# Mutations in a minibinder against the thioredoxin domain of ERp44

The target was the thioredoxin domain of bovine endoplasmic reticulum resident protein 44 (ERp44), and the site comprised several loops and part of a helix. The binder was a 75-residue miniprotein.

Target sequence: EIISLDTENIDDILNNADVALVNFYADWCRFSQMLHPIFEEASNVIKEEYPNANQVVFARVDCDQHSDIAQRYRISKYPTLKLFRNGMMMKREYRGQRSVKALADYIRQ

Starting binder sequence: DEELEELIEFYREQLEKAYKKHKKKGKKKFAAMAFNSKPNENPSYSVEFSNDLDEIKSKAKKLIKEEGYDKYIII

Modelled complex:
Amino acid sequence: EIISLDTENIDDILNNADVALVNFYADWCRFSQMLHPIFEEASNVIKEEYPNANQVVFARVDCDQHSDIAQRYRISKYPTLKLFRNGMMMKREYRGQRSVKALADYIRQ
Amino acid sequence: DEELEELIEFYREQLEKAYKKHKKKGKKKFAAMAFNSKPNENPSYSVEFSNDLDEIKSKAKKLIKEEGYDKYIII
């Protein structure tokens, strides 16, 4: 269950989530394509563990379609994974392994 | 299966795809892609667009310097 963010919903979704992991992607990038199923499975694992809506949100931004959002958050490479806590973007992007377990562990911290 | 020549051609194809997707808000004359020639743990590439040749070269060099890429191509 991955929420697609756009200019209309991004502020509401991020501000109402305790934790949000956001996948900034571009579909022409094969590494973005490779990440999609891993990101989705990690969201399924975390949903079972944290079932309250808005407690943990997995979201994505299509940066070709929403270049203004990419500029707003200064996203310069694809894919980029960013964590938000209570609407506040963490300074450092996720740099761990792109695996289901590693993403889930990142959220559990 | 990623010989260097095949890798460069693959990245050129990706840049051409990104350029074709470059949108109706004014098509830029130049596109650049920065990438790593060797595999890394979390591979990515970056793409920039510009109407000015000096600017696109500067953007590409900035990507090398700031994002840790080792190669770029411009079309």
């Amino acid at each position: 269950e991955i929420i697609s963010l756009d200019t209309e919903n991004i502020d509401d979704i991020l501000n109402n989530a305790d934790v949000a992991l956001v996948n900034f992607y571009a579909d022409w990038c094969r590494f973005s394509q490779m990440l999609h199923p891993i990101f989705e499975e990690a969201s399924n694992v975390i949903k079972e563990e944290y079932p309250n809506a808005n407690q943990v949100v997995f979201a994505r931004v299509d940066c070709d379609q929403h270049s203004d959002i990419a500029q707003r958050y200064r996203i310069s490479k694809y894919p980029t994974l960013k964590l938000f806590r209570n609407g506040m973007m963490m300074k450092r992007e996720y740099r761990g392994q792109r695996s289901v377990k590693a993403l889930a562990d990142y959220i559990r911290q | 299966d990623e010989e260097l020549e095949e890798l460069i051609e693959f990245y050129r194809e990706q840049l051409e795809k990104a350029y074709k997707k470059h949108k109706k808000k004014g098509k830029k004359k130049f596109a650049a892609m920065a990438f790593n020639s060797k595999p890394n743990e979390n591979p990515s590439y970056s793409v920039e667009f510009s109407n000015d040749l000096d600017e696109i070269k500067s953007k590409a060099k900035k990507l090398i310097k700031e994002e840790g890429y080792d190669k770029y191509i411009i079309i």

The target's helix supplied R30, F31 and M34 to the site, and its loops supplied W28, C29, D64, S76–P79 and G96–R98. All structures and effects on binding were predicted by computation, with no experimental measurement. Each candidate was made from, and compared with, the parent sequence, meaning the best design at that point. Below, residues belong to the binder unless labelled as the target's.

## The binder loop and its supporting positions

The starting design had no reliable bound pose, so its residues had no assignable contacts. Candidate 1 combined A18G in helix 1 with P43V in the loop preceding strand 2. Predicted affinity decreased. The pose remained undefined, leaving no contacts to explain the loss.

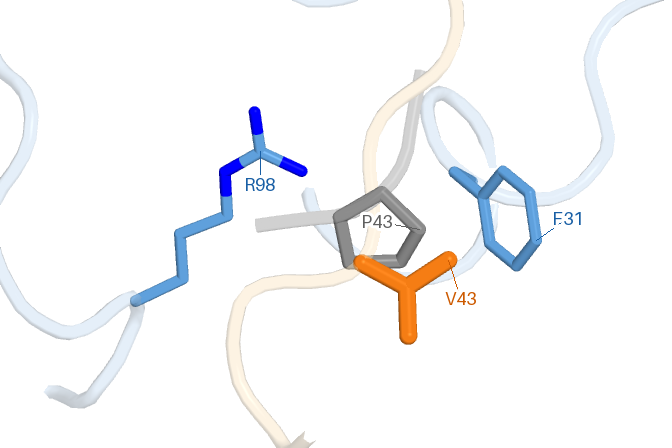
P43V near target F31 and R98, with the old side chain in gray, the new one in orange and target residues in blue. Each close-up shows one of several predicted models, with close polar atoms joined by dashes; only those that persist from model to model count as bonds in the text.

Candidate 2, S44T+V47A, added a methyl group in the loop and shortened a side chain in strand 2. The pair was predicted to be deleterious, again without a dependable pose to interpret.

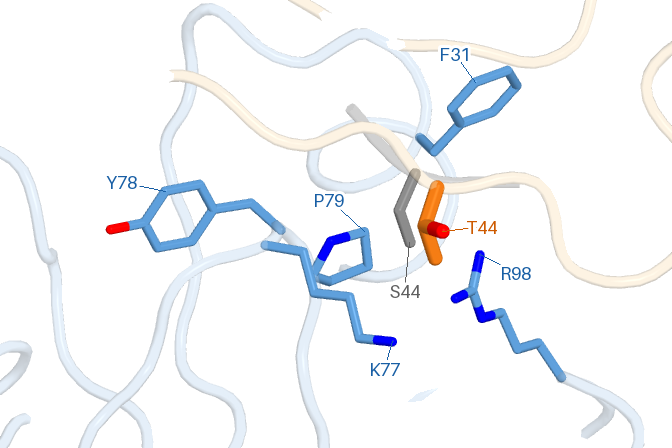
S44T with target F31, K77–P79 and R98.

In candidate 3, E41R+N42Y reversed a loop charge and placed an aromatic ring beside it. The result was a predicted loss, and the binder's placement stayed uncertain.

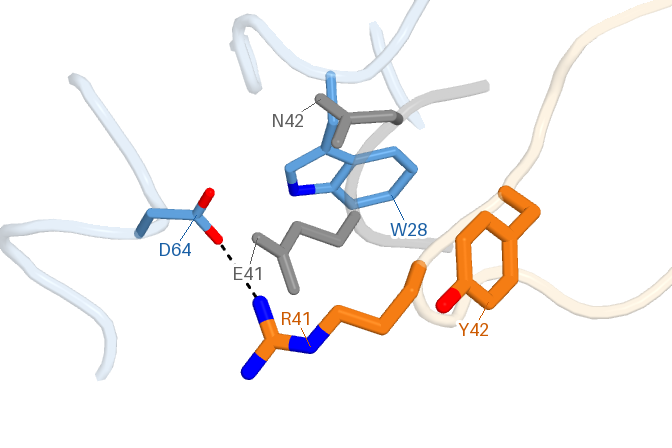
E41R+N42Y near target W28 and D64, with the old binder superposed on the new pose.

Candidate 4, P43A+S46G, removed the loop proline and a strand 2 hydroxyl. It was predicted to be neutral and was not retained. A pose nevertheless emerged, with A43 against target F31 and its backbone hydrogen-bonded to target R98, while G46 only grazed target S76 and K77.

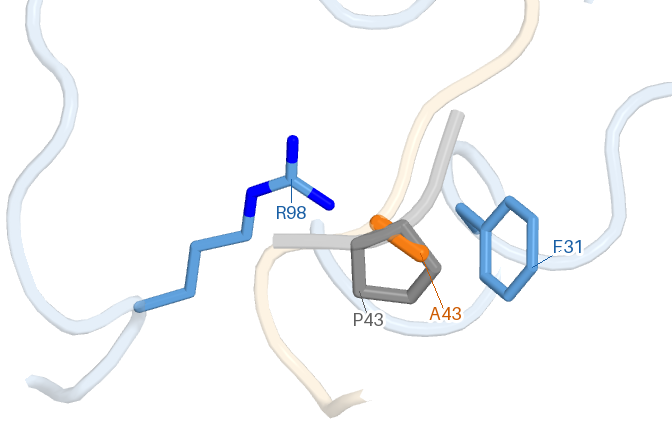
P43A beside target F31 and R98.

Candidate 5, K21S+Y45V, shortened side chains in helix 1 and the loop, neither of which had defined contacts. Predicted affinity increased greatly, and this became the parent sequence. S21 hydrogen-bonded to target D64, while V45 lay against target W28 and F31 and formed a main-chain hydrogen bond with the backbone of target Y78. A compact, β-branched valine may have allowed a strand-like pairing that tyrosine obstructed, although neither mutation was tested alone.

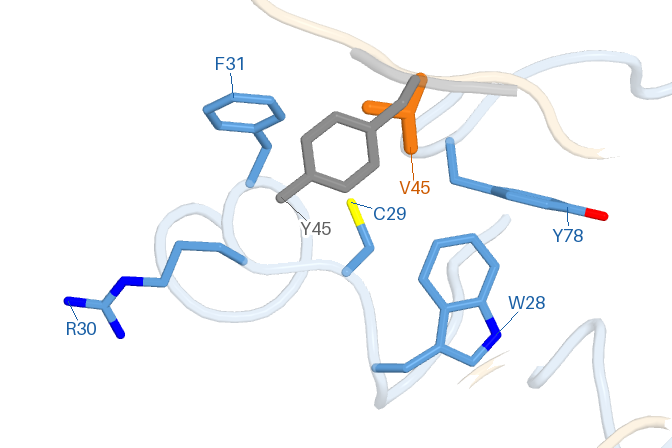
Y45V among target W28–F31 and Y78.

## Helix 1 and the surface facing target W28

Candidate 6 carried F10Q+M33I. In the parent sequence, F10 of helix 1 rested on target R30, and M33 of strand 1 on target W28. The combination was predicted to be strongly deleterious, and the binder could no longer be placed reliably. Losing the ring against arginine, or the flexible methionine against tryptophan, could have been responsible.

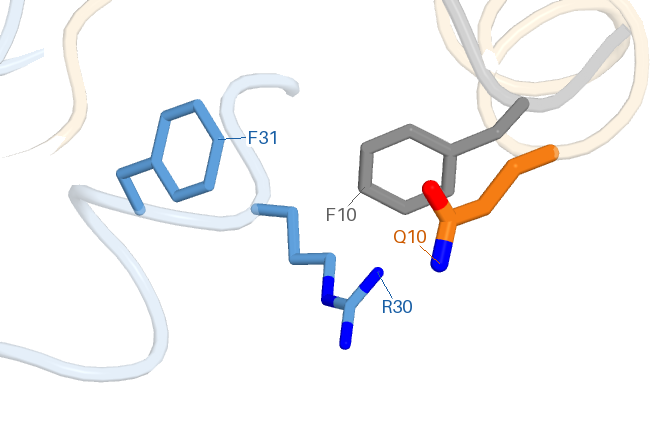
F10Q beside target R30 and F31.

Candidate 7, F10Y+A18Q, altered helix 1 residues that touched target R30 and W28, respectively. A large predicted loss followed. Both contacts persisted, and Y10 added a hydrogen bond to the backbone of target W28. However, Y11 replaced Q14 in bonding to the backbone of target R30, and S21 lost its bond to target D64. The larger side chains may have seated the helix less favorably.

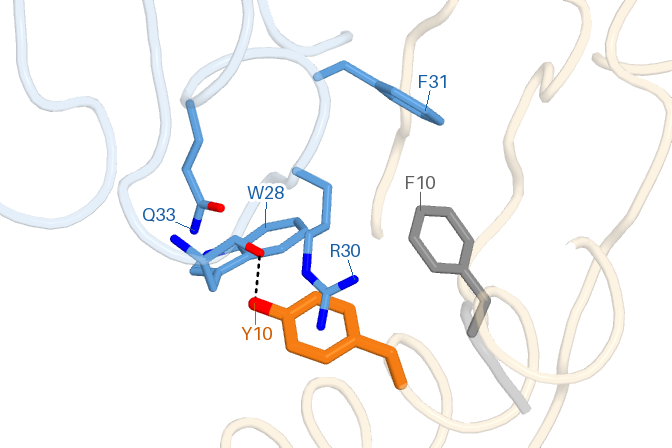
F10Y with target W28, R30, F31 and Q33.

In candidate 8, V47M+E67Y replaced a valine lying against target W28 and a helix 2 glutamate hydrogen-bonded to target S76. Predicted affinity decreased. Both interactions survived, Y67 also reached target K77, and Q14 gained packing against target R30, so the contacts did not explain the result.

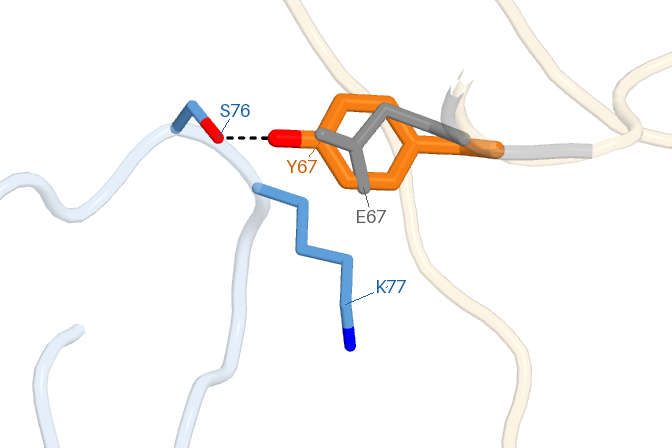
E67Y beside target S76 and K77.

Candidate 9, A18M+V47M, lengthened side chains that both contacted target W28. It was predicted to be highly deleterious. The pose shifted, with M47 staying on target W28 but M18 meeting target D64 instead. Y11 moved from target F31 to target W28, and the hydrogen bonds of Q14 and S21 were lost. The space around the tryptophan probably suited the shorter residues.

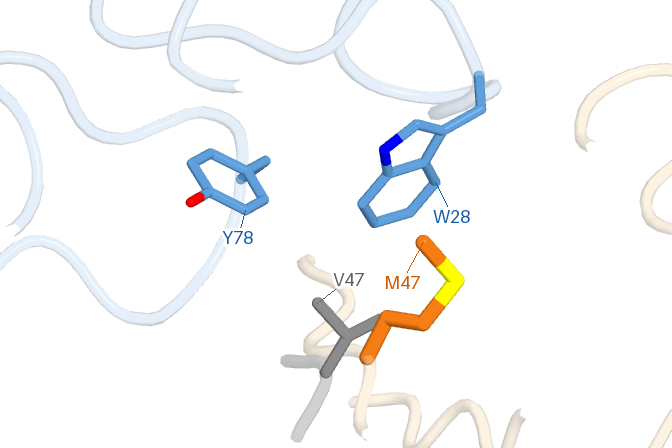
V47M with target W28 and Y78.

## Contacts around target F31, K77 and R98

Candidate 10 introduced S44V+S46D where S44 had touched target K77 and S46 had hydrogen-bonded to the backbone of target S76. Predicted affinity decreased sharply, and no dependable pose remained. Valine may have crowded the loop, while aspartate, unlike serine, normally cannot donate a side-chain hydrogen bond to a backbone carbonyl.

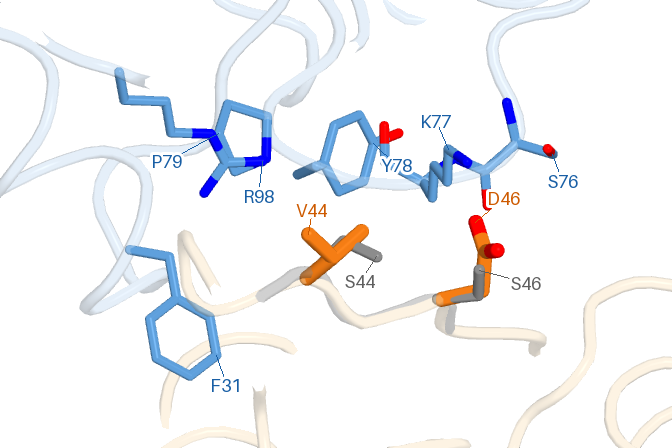
S44V+S46D superposed on the earlier design's pose, with target F31, S76–P79 and R98.

Candidate 11 was Y11W+N42Q. Y11 had contacted target F31, while N42 had lain against target R98 and bonded to the backbone of target R95 and G96. This produced a large predicted loss. W11 still met target F31, but Q42 rested on target Q97 and R98 without those hydrogen bonds, and Q14 switched its bond from the backbone of target R30 to that of target W28. Either enlargement could have disturbed the polar geometry.

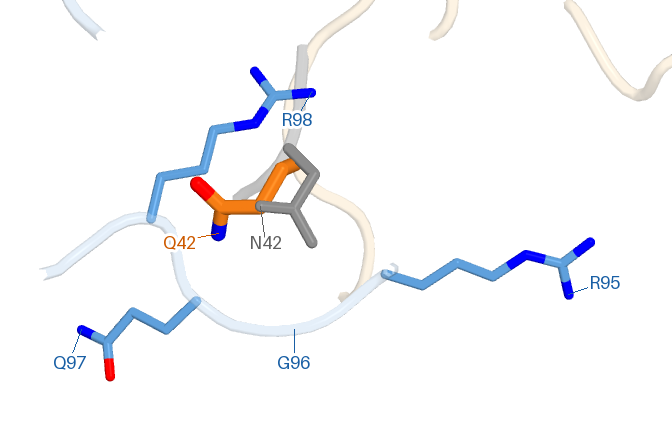
N42Q alongside target R95–R98.

Candidate 12, P43S+E67F, replaced the proline that touched target F31 and bonded through its backbone to target R98, together with the glutamate bonded to target S76. The pair was predicted to be beneficial and was carried into the parent sequence. S43 preserved the proline's contacts, and F67 lay against target S76 and K77. Nearby, P39 reached target F31, the E41 backbone bonded to target R98, and N42 exchanged its bonds to target R95 and G96 for bonding to the backbone of target R98. A more pliable loop, or a ring against the lysine's aliphatic stem, may have contributed.

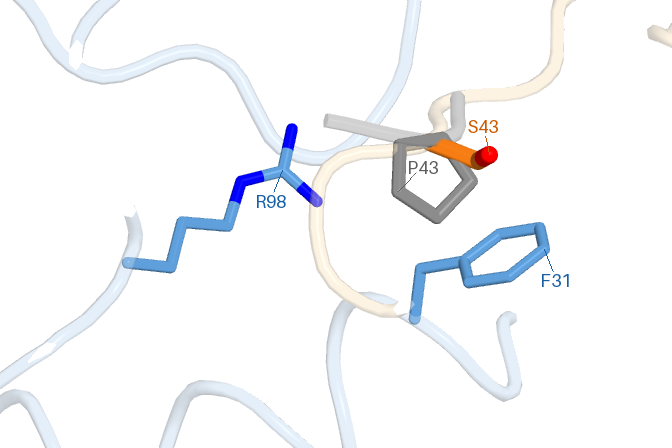
P43S beside target F31 and R98.

In candidate 13, S43Y+V45L enlarged the serine at target F31 and R98 and the valine nestled against target W28, C29 and F31. There was a predicted loss. Both positions kept their contacts, including backbone pairing with target Y78, but N42 reverted to its earlier partners and the recent P39 and E41 interactions disappeared. Added bulk seemed to undo the loop rearrangement.

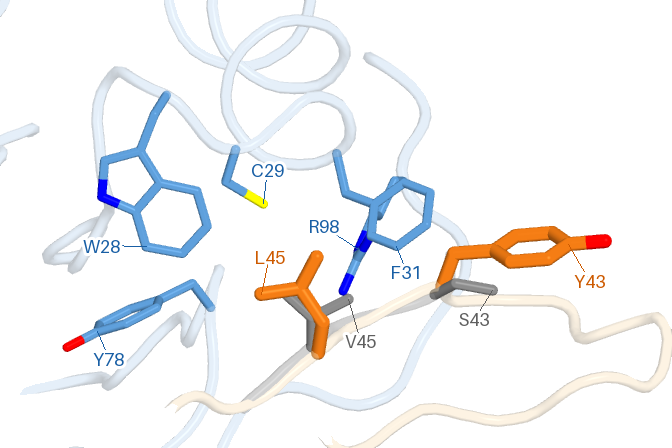
S43Y+V45L with target W28, C29, F31, Y78 and R98.

Candidate 14, Y11G+K17H, changed helix 1 residues resting on target F31 and W28, respectively. Predicted affinity decreased markedly. H17 still touched target W28, whereas G11 made no persistent contact. Lost aromatic packing and glycine's low helix propensity were plausible causes, though an effect of histidine could not be excluded.

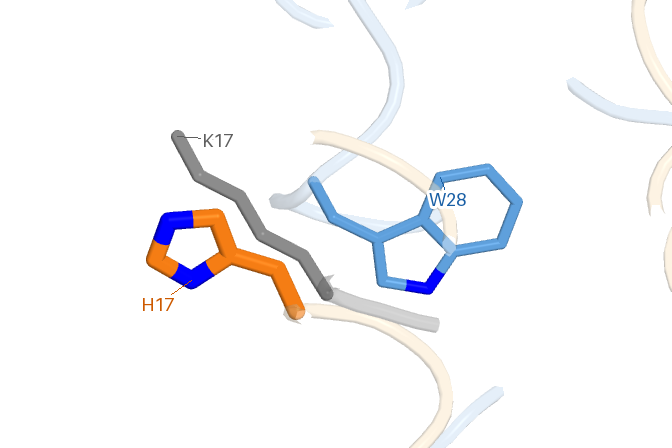
K17H beside target W28.

## The loop and its junction with strand 2

Candidate 15 carried S44M+S46D. In this parent sequence both serines touched target K77. S44 also hydrogen-bonded to target R98 and the backbone of target P79, and S46 to the backbone of target S76. The mutations were predicted to be strongly deleterious, and the pose became indeterminate. As in candidate 10, small hydroxyl groups appeared better suited to lying so near the target backbone.

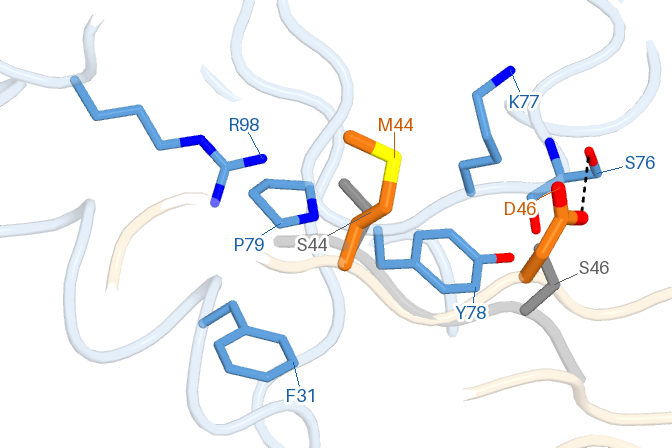
S44M+S46D with target F31, S76–P79 and R98.

Candidate 16, M33W+S44Q, replaced the methionine on target W28 and the serine bridging target P79 and R98. The predicted loss was large. W33 stayed on target W28, while Q44 kept the bond to target P79, touched target K77 and Y78, and bonded to target E93 in place of target R98. K25 gained a salt bridge with target D64, but V45 lost contact with target F31. The added interactions apparently could not offset a poorer central fit.

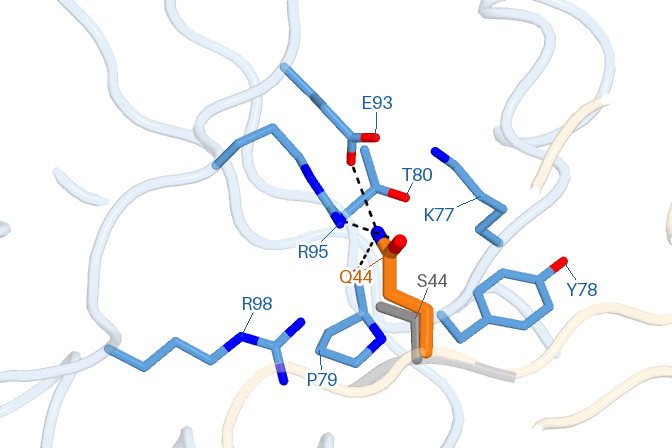
S44Q among target K77–T80, E93, R95 and R98.

In candidate 17, S44D+V45F changed the same serine and the valine seated on target W28, C29 and F31. Predicted affinity decreased steeply, and no reliable placement was found. Phenylalanine may have been too bulky, like the original tyrosine, and aspartate lacked the serine's hydroxyl donor.

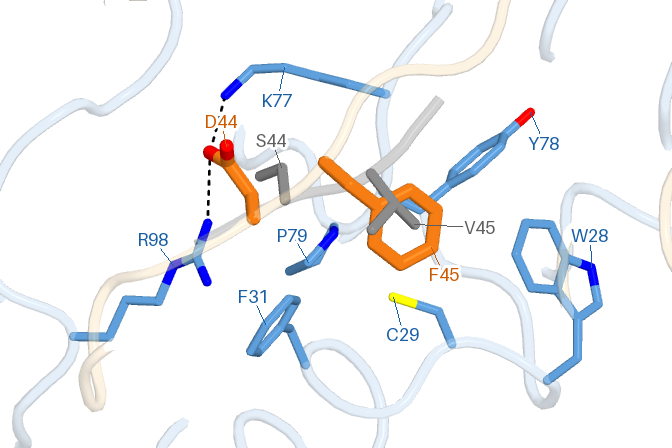
S44D+V45F with target W28, C29, F31, K77–P79 and R98.

Candidate 18, E41A+S43N, altered residues whose backbones bonded to target R98, with S43 also touching target F31. It was predicted to be deleterious. N43 retained the serine's contacts, but A41 scarcely reached target R98, P39 left target F31, and N42 bonded to the backbone of target R95 instead of that of target R98. These side chains probably helped shape the loop even though their hydrogen bonds came from the main chain.

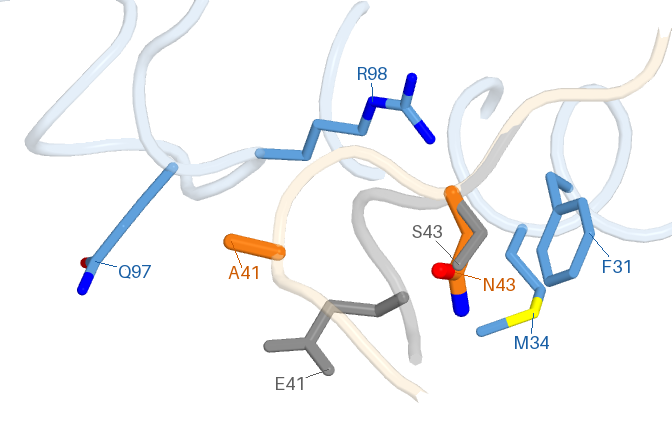
E41A+S43N near target F31, M34, Q97 and R98.

## The interface as a whole

The best design was candidate 12, which carried K21S+P43S+Y45V+E67F. It showed a large predicted gain over the start and a confidently modelled interface.

Final binder sequence: DEELEELIEFYREQLEKAYKSHKKKGKKKFAAMAFNSKPNENSSVSVEFSNDLDEIKSKAKKLIKEFGYDKYIII

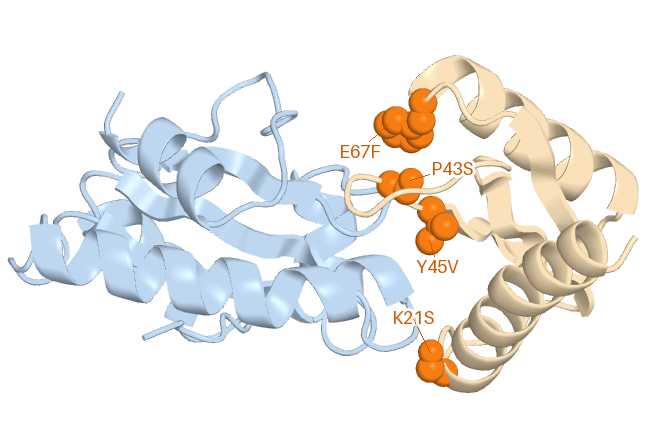
The final complex, with the target in pale blue, the binder in pale orange and side chains that differ from the start as orange spheres.

The predictions favored a binder that covered target W28 and F31 while running a closely fitted segment along target S76–P79. At its center were a compact hydrophobic V45, paired with the backbone of target Y78, and small hydroxyl-bearing residues at 44 and 46. E41, N42 and S43 held target R98 through hydrogen bonds involving the backbone. Aromatic F10, Y11 and F67 covered target R30, F31 and K77, respectively, and the Q14 amide bonded to the backbone of target R30. Short A18 and V47, with flexible K17 and M33, surrounded target W28.

The predictions disfavored candidates that enlarged positions 18, 44 or 47, exceeded valine's size at 45, placed aspartate at 46, or removed the ring at 10 or 11. Because mutations came in pairs, these preferences remained inferences. Extra peripheral contacts brought no predicted gain when the fit around target W28 and F31 was disturbed.